# Reading the interface of a nanobody against a DUF3006 protein

The target was a DUF3006 domain-containing protein from Halobacteria.

Target sequence: MSATYTAVLDRIVDGETAVLLLEEDESVREERTVPVADLPEAGRHEGAVFELEVTEDSILEATYRPDAERERRERMQDRFDDLSERLSDE

Starting nanobody binder, numbered sequentially along the chain: EVQLVESGGGLVQPGGSLTLSCAASGFTVLPLILAWYRQAPGKKRELVAGVSLGGITYYMDSVKGRFTISRDNAKNSVYLQMNSLRAEDTAVYYCAAQLPGEGGAGYWGQGTLVTVSS

A model of the two together, with the target as the first chain:
């Protein structure tokens, strides 16, 4: 049976292989690799966020999620702002 | 045991460059954020630069365009390339990590001294 995970493209090796970090509750559960050409063209960049449908052995589908990528960027920016502000108040 | 070990500090002339490295070990999950902080004598510790899983970066205003942070998740390491160094960059630089679910940086290195002087 398949399962769905949020994944982030960590790096592209030799211009050919994308390394995806599969996340559960913000923690990286595992890495999977795919040919970069198998990913949607719009998501072929580091930091791209995907919804992956996977089986134990394969990736059935990768859907690029630009809205989720934007939301993640905003959350991380807010987190950096908080980290900077806490030090200023000390 | 979790450890963060900085290296690359030293004495450099104004306008010079240094690369700081931090090797993380003993973590069971990748840190959500890896960051560099600094503390100059008589000043509060300040966040210099940070990078998240997925590569979102932060830089304090005074270092933008001069410093570049990067992380290598395969080696669980973070780097700070410091260019066009100024006397006001003199400080002890600390590597720090925030794990998923933490409210702030929970892990710190021992620090590496950077001195920018003629």
């Amino acid at each position: 049976m398949s399962a769905t995970y949020t994944a982030v493209l960590d790096r592209i090796v030799d211009g050919e292989t994308a390394v995806l970090l599969l996340e559960e509750d913000e923690s990286v559960r595992e890495e999977r690799t795919v040919p970069v050409a198998d990913l949607p063209e719009a998501g072929r960049h580091e930091g791209a966020v995907f919804e992956l449908e996977v089986t134990e052995d394969s990736i059935l589908e990768a859907t690029y999620r630009p809205d989720a990528e934007r939301e993640r960027r905003e959350r991380m920016q807010d987190r950096f702002d908080d980290l900077s502000e806490r030090l200023s108040d000390e | 045991e979790v450890q963060l070990v900085e290296s690359g500090g030293g004495l450099v002339q104004p306008g010079g460059s240094l690369t700081l490295s931090c090797a993380a070990s003993g973590f069971t999950v990748l840190p959500l954020i890896l960051a560099w902080y600094r503390q100059a004598p008589g000043k509060k510790r300040e966040l210099v630069a940070g990078v998240s899983l997925g590569g979102i970066t932060y830089y304090m205003d005074s270092v933008k365009g001069r410093f570049t942070i990067s992380r290598d998740n395969a080696k669980n390491s973070v780097y700070l390339q410091m260019n066009s160094l100024r006397a006001e960059d003199t400080a002890v630089y600390y590597c720090a990590a925030q794990l998923p679910g933490e409210g702030g940086a929970g892990y710190w290195g021992q620090g590496t001294l950077v001195t920018v002087s003629s």

Every structure and change in binding described here was predicted by computation, not measured.

## 1. Gly55 to His

The binder's Gly55, in CDR2, had no lasting contact with the target. Swapping it for histidine was predicted to boost binding, and this design became the running best. His55 lay against target Asp10 and Glu46 and hydrogen-bonded to both the side chain and backbone of Asp10, probably giving the loop an anchor on this acidic patch.

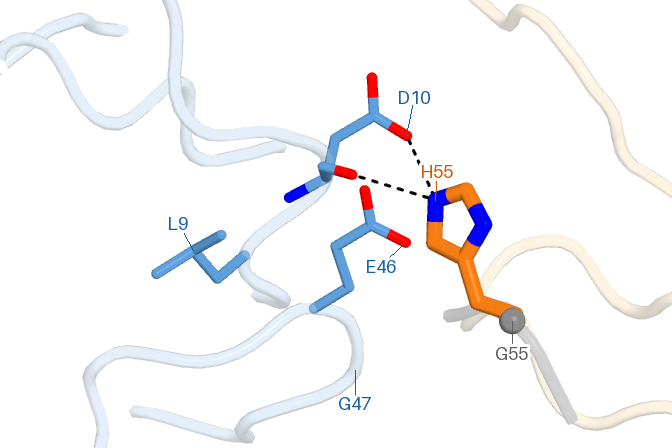
Gly55 to His, with the old residue gray, the new one orange, and target Leu9, Asp10, Glu46 and Gly47 blue. In every panel, a dashed line is a polar contact in that particular model; the description keeps to bonds found in a majority of the models.

## 2. Leu30 to Phe

In CDR1, Leu30 rested on target Val28. Phenylalanine left predicted binding about the same, so leucine stayed. The ring also met Val28, suggesting that either hydrophobic side chain could serve. A salt bridge appeared elsewhere, between binder Arg45 and target Glu90, without evident benefit.

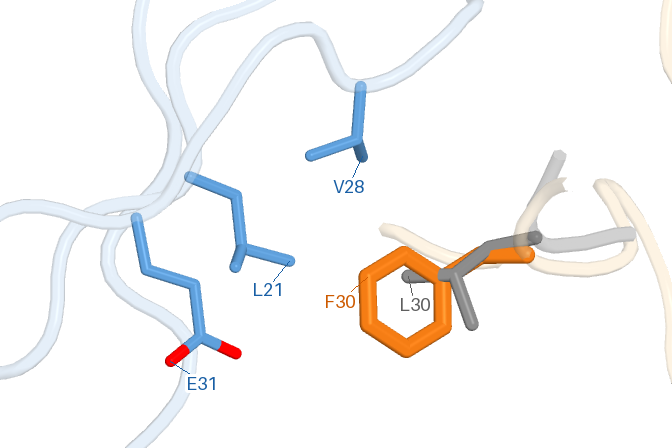
Leu30 to Phe, with target Leu21, Val28 and Glu31.

## 3. Ile56 to Glu

Ile56 of CDR2 lay along a target helix, touching Arg72, Arg73 and Met76. Glutamate was predicted to boost binding and joined His55 in the running best. It touched the same residues, so the likely gain came from placing a negative charge beside the arginines.

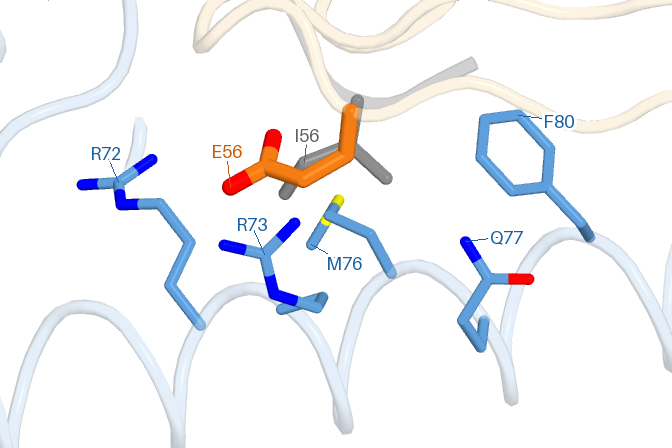
Ile56 to Glu, with target Arg72, Arg73 and Met76.

## 4. His55 to Lys

Binder His55 hydrogen-bonded to target Asp10 and touched Glu46. The swap to lysine was predicted to diminish binding and was dropped. Lysine kept the bond to the Asp10 backbone and formed salt bridges with both acids, but lost the ring's packing. Opposite charge apparently could not replace a close fit.

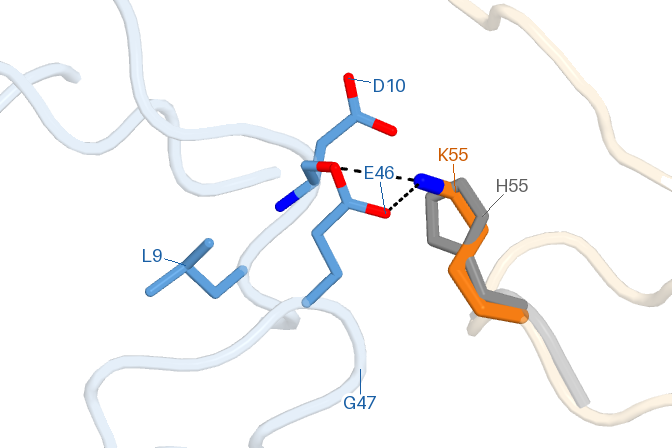
His55 to Lys, with target Asp10 and Glu46.

## 5. Gly50 to Leu

Gly50 of CDR2 only grazed target Phe80. With leucine, predicted binding hardly changed, and glycine remained. Leu50 reached target Met76 and Phe80, but binder Leu30 and Leu32 lost contacts, so gains and losses may have cancelled.

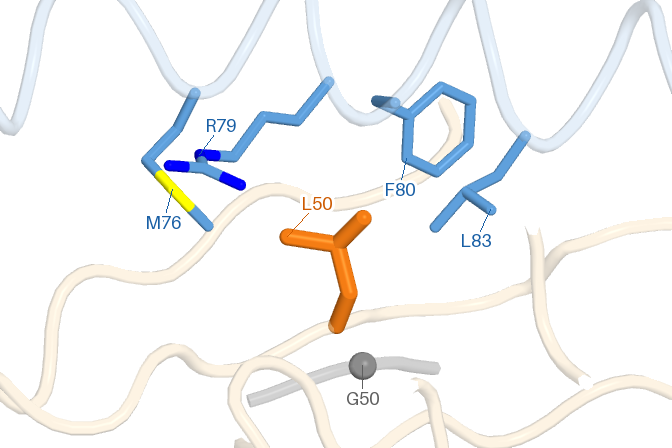
Gly50 to Leu, with target Met76 and Phe80.

## 6. His55 to Gly

This design removed the binder ring that sat against target Asp10 and Glu46. The swap was predicted to diminish binding greatly, so histidine stayed. Glycine made no steady contact, supporting the inference that the histidine anchor still mattered with Glu56 beside it.

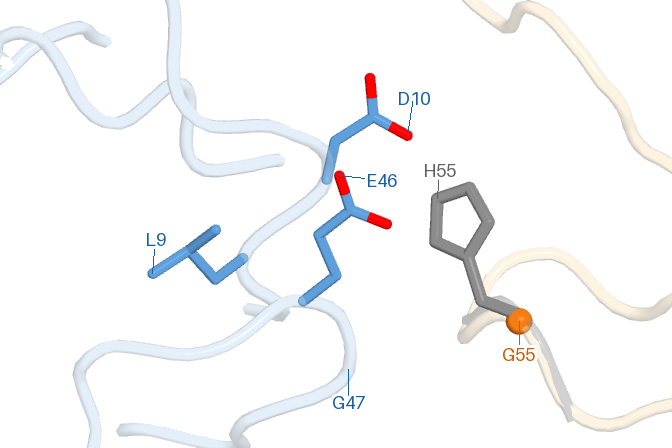
His55 to Gly, with target Asp10 and Glu46.

## 7. Pro100 to His

Pro100, in CDR3, leaned on target Glu26 and Ser27. Histidine was predicted to diminish binding and was not kept. It hydrogen-bonded to Glu26 but no longer touched Ser27. Proline's shape, or its stiffening of the loop, may have been worth more than the new bond.

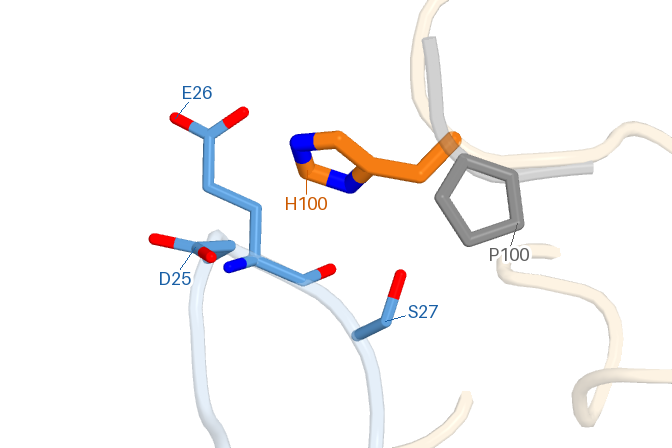
Pro100 to His, with target Asp25, Glu26 and Ser27.

## 8. Ser52 to Val

Ser52 of CDR2 sat against target Met76. Valine there was predicted to diminish binding, leaving the running best unchanged. It touched target Met76 and Phe80, but binder Leu32 lost Met76, and binder Thr57 lost a backbone hydrogen bond with target Gln77. The branched side chain may have crowded its neighbors off the helix.

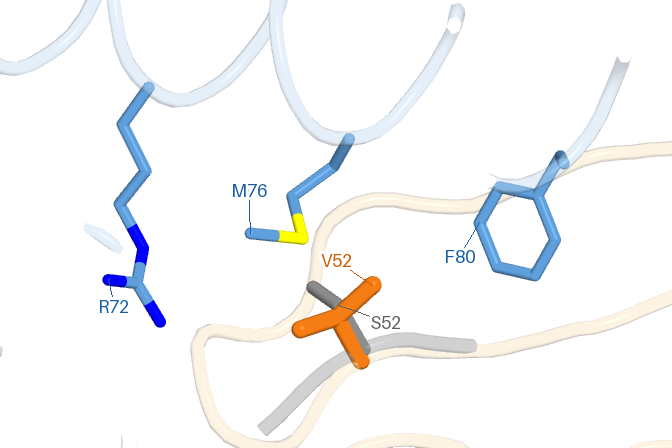
Ser52 to Val, with target Arg72, Met76 and Phe80.

## 9. Gly54 to Met

Gly54, also in CDR2, lightly brushed target Val8 and Gly47. Methionine was predicted to diminish binding sharply and was discarded. It lodged against target Gly47 and Arg72, while binder Glu56 gave up packing with Arg72 and formed a salt bridge to Arg73. The loop possibly needed glycine's small size or backbone freedom.

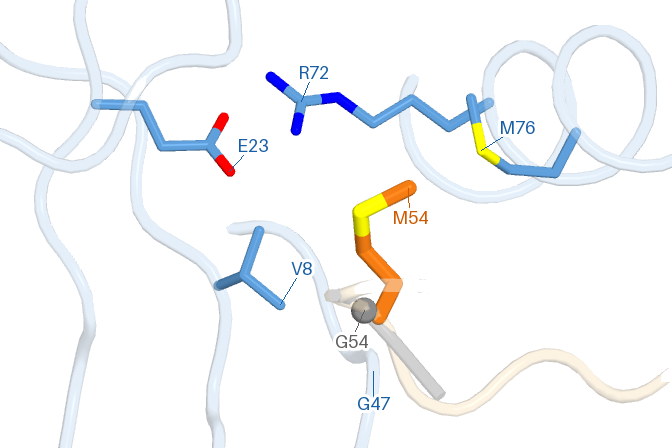
Gly54 to Met, with target Val8, Gly47 and Arg72.

## 10. Gly103 to Tyr

Gly103 of CDR3 made a backbone hydrogen bond with target Arg86. Predicted binding held about level with tyrosine, and glycine was retained. Tyr103 lost the bond and only skimmed Arg86, suggesting that this contact contributed little.

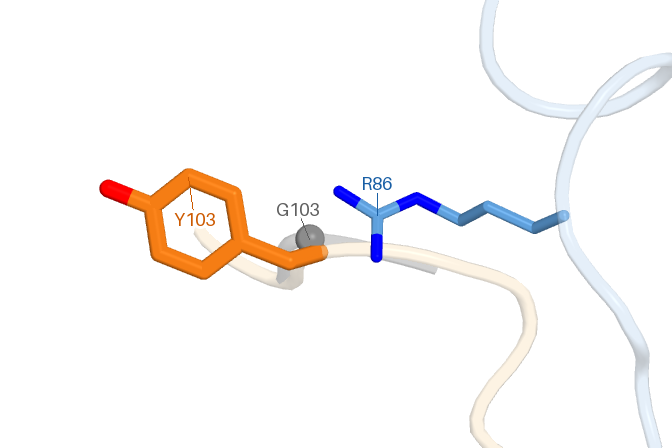
Gly103 to Tyr, with target Arg86.

## 11. Leu30 to His

Binder Leu30 made a nonpolar contact with target Val28. The histidine swap was predicted to diminish binding greatly and was not adopted. His30 still touched Val28, so the contacts did not explain the loss. Since phenylalanine had been tolerated, polarity was a likelier cause than ring shape.

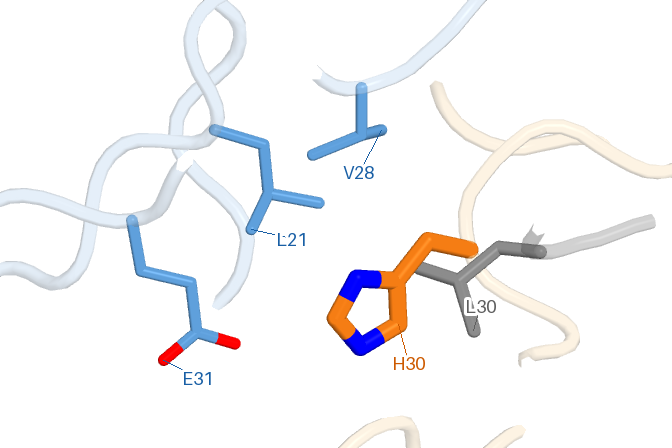
Leu30 to His, with target Leu21, Val28 and Glu31.

## 12. Glu102 to Gln

In the running best, Glu102 of CDR3 scarcely reached target Arg79. Glutamine made little difference to predicted binding, so glutamate stayed. The new side chain was just as loosely engaged, and the charge here probably counted for little.

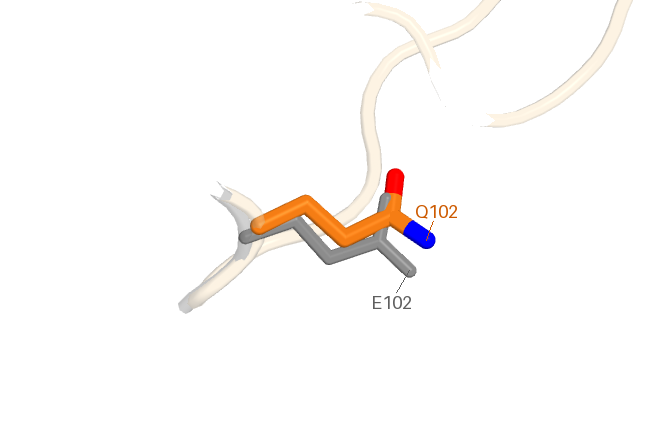
Glu102 to Gln, with no target residue near enough to draw.

## 13. His55 to Val

Binder His55 combined hydrogen bonds to target Asp10 with packing against Asp10 and Glu46. Valine was predicted to diminish binding steeply, and the running best stood. It touched target Glu46 and Gly47 but lost Asp10 altogether. Like glycine, valine lacks a side-chain hydrogen-bond donor, which may explain why both fared worse than lysine.

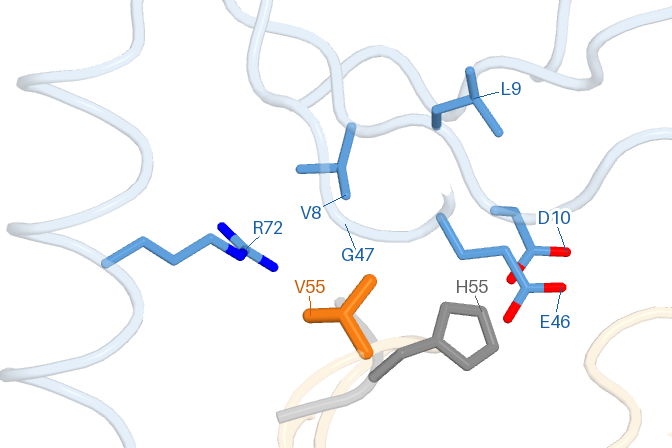
His55 to Val, with target Asp10, Glu46 and Gly47.

## 14. Ser52 to Tyr

Here tyrosine replaced the binder serine that touched target Met76. This was predicted to diminish binding greatly, so serine remained. Tyr52 still met Met76, but binder Leu30, Leu32 and Ile33 lost contact with target Val28, Met76 and Leu83, respectively. Together with the valine design, this suggested a tight space where more bulk cost more.

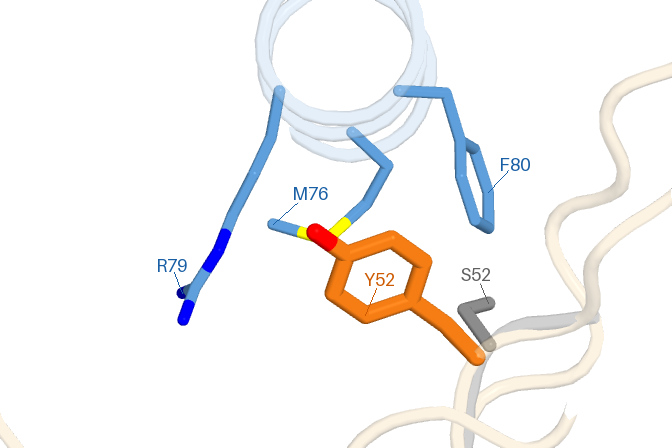
Ser52 to Tyr, with target Met76, Arg79 and Phe80.

## 15. Leu53 to Tyr

Leu53 of CDR2 rested against target Val28. Tyrosine was predicted to boost binding and entered the running best alongside His55 and Glu56. It kept Val28, extended to target Val8, Glu23 and Glu26, and hydrogen-bonded to Glu23 and the backbone of Glu26. A broad ring with a polar tip apparently suited this partly hydrophobic, partly acidic surface.

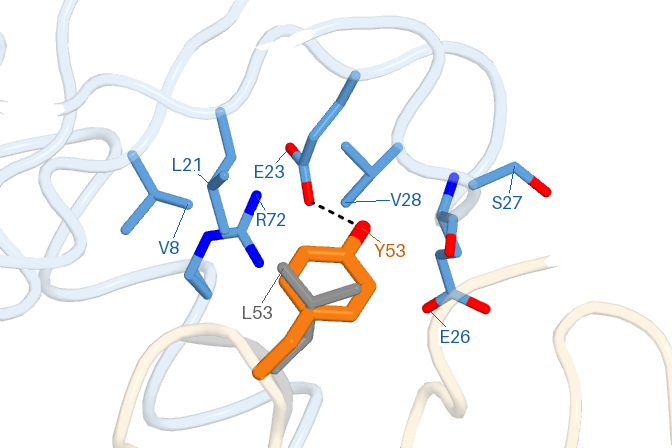
Leu53 to Tyr, with target Val8, Glu23, Glu26 and Val28.

## 16. Gly50 to Asn

Binder Gly50 made only faint contact with target Phe80. Asparagine was predicted to diminish binding sharply and was dropped. It pressed against Phe80, while binder Ile33 lost that residue and binder Leu32 lost target Glu26 and Arg79. Leucine had also disturbed CDR1 without a net penalty, so the problem may have been burying a polar amide with no partner.

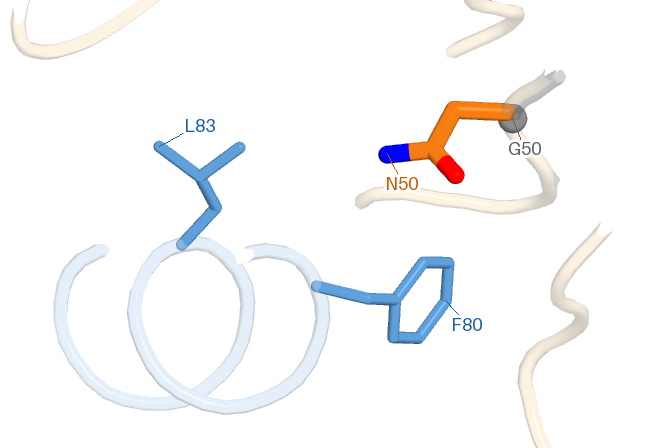
Gly50 to Asn, with target Phe80 and Leu83.

## 17. Tyr53 to Val

Binder Tyr53 spanned target Val8, Glu23, Glu26 and Val28. Swapping it for valine was predicted to diminish binding greatly, so tyrosine stayed. Valine made only glancing contact with target Leu21, Glu23 and Val28, and neither hydrogen bond survived. It was probably too short even for the packing that leucine had supplied.

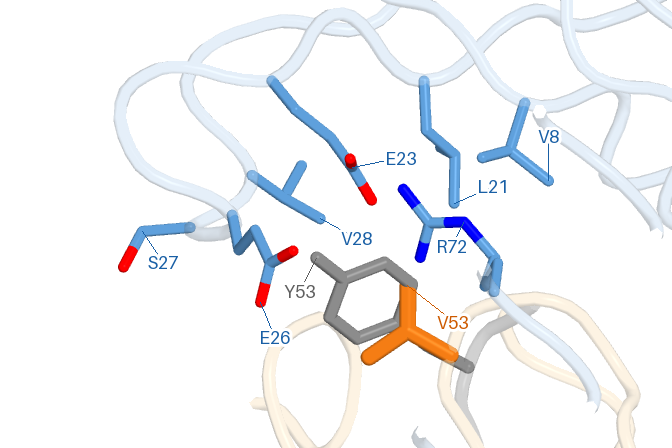
Tyr53 to Val, with target Val8, Leu21, Glu23, Glu26 and Val28.

## The overall best and what the predictions favored

The overall best was design 15, carrying Leu53 to Tyr, Gly55 to His and Ile56 to Glu. Together these swaps were predicted to boost binding greatly over the start, with a confidently modelled interface.

Final sequence: EVQLVESGGGLVQPGGSLTLSCAASGFTVLPLILAWYRQAPGKKRELVAGVSYGHETYYMDSVKGRFTISRDNAKNSVYLQMNSLRAEDTAVYYCAAQLPGEGGAGYWGQGTLVTVSS

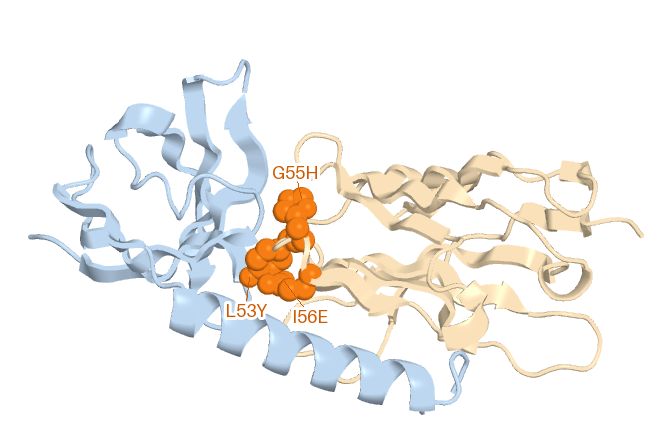
The final complex, with the target pale blue, the binder pale orange, and the changed side chains Tyr53, His55 and Glu56 as orange spheres.

The predictions favored a CDR2 matched to three parts of the target. Binder position 53 did best with tyrosine, which covered target Val8 and Val28 while hydrogen-bonding to Glu23 and Glu26. Position 55 preferred histidine, a hydrogen-bonding ring fitted against target Asp10. Position 56 benefited from an acid beside the helix arginines, and in the final model it formed a salt bridge with target Arg72.

Around these, the predictions favored a hydrophobic binder residue at 30, small residues at 52 and 54, and proline at 100. Binder Leu32, Ile33, Leu47 and Tyr58 covered the target's helical face but were never swapped, while 102 and 103 tolerated the swaps tried. The changes to avoid, by these predictions, were polar side chains at 30 or 50, added bulk at 52 or 54, and side chains at 53 or 55 too short or nonpolar to bond with the target's acids.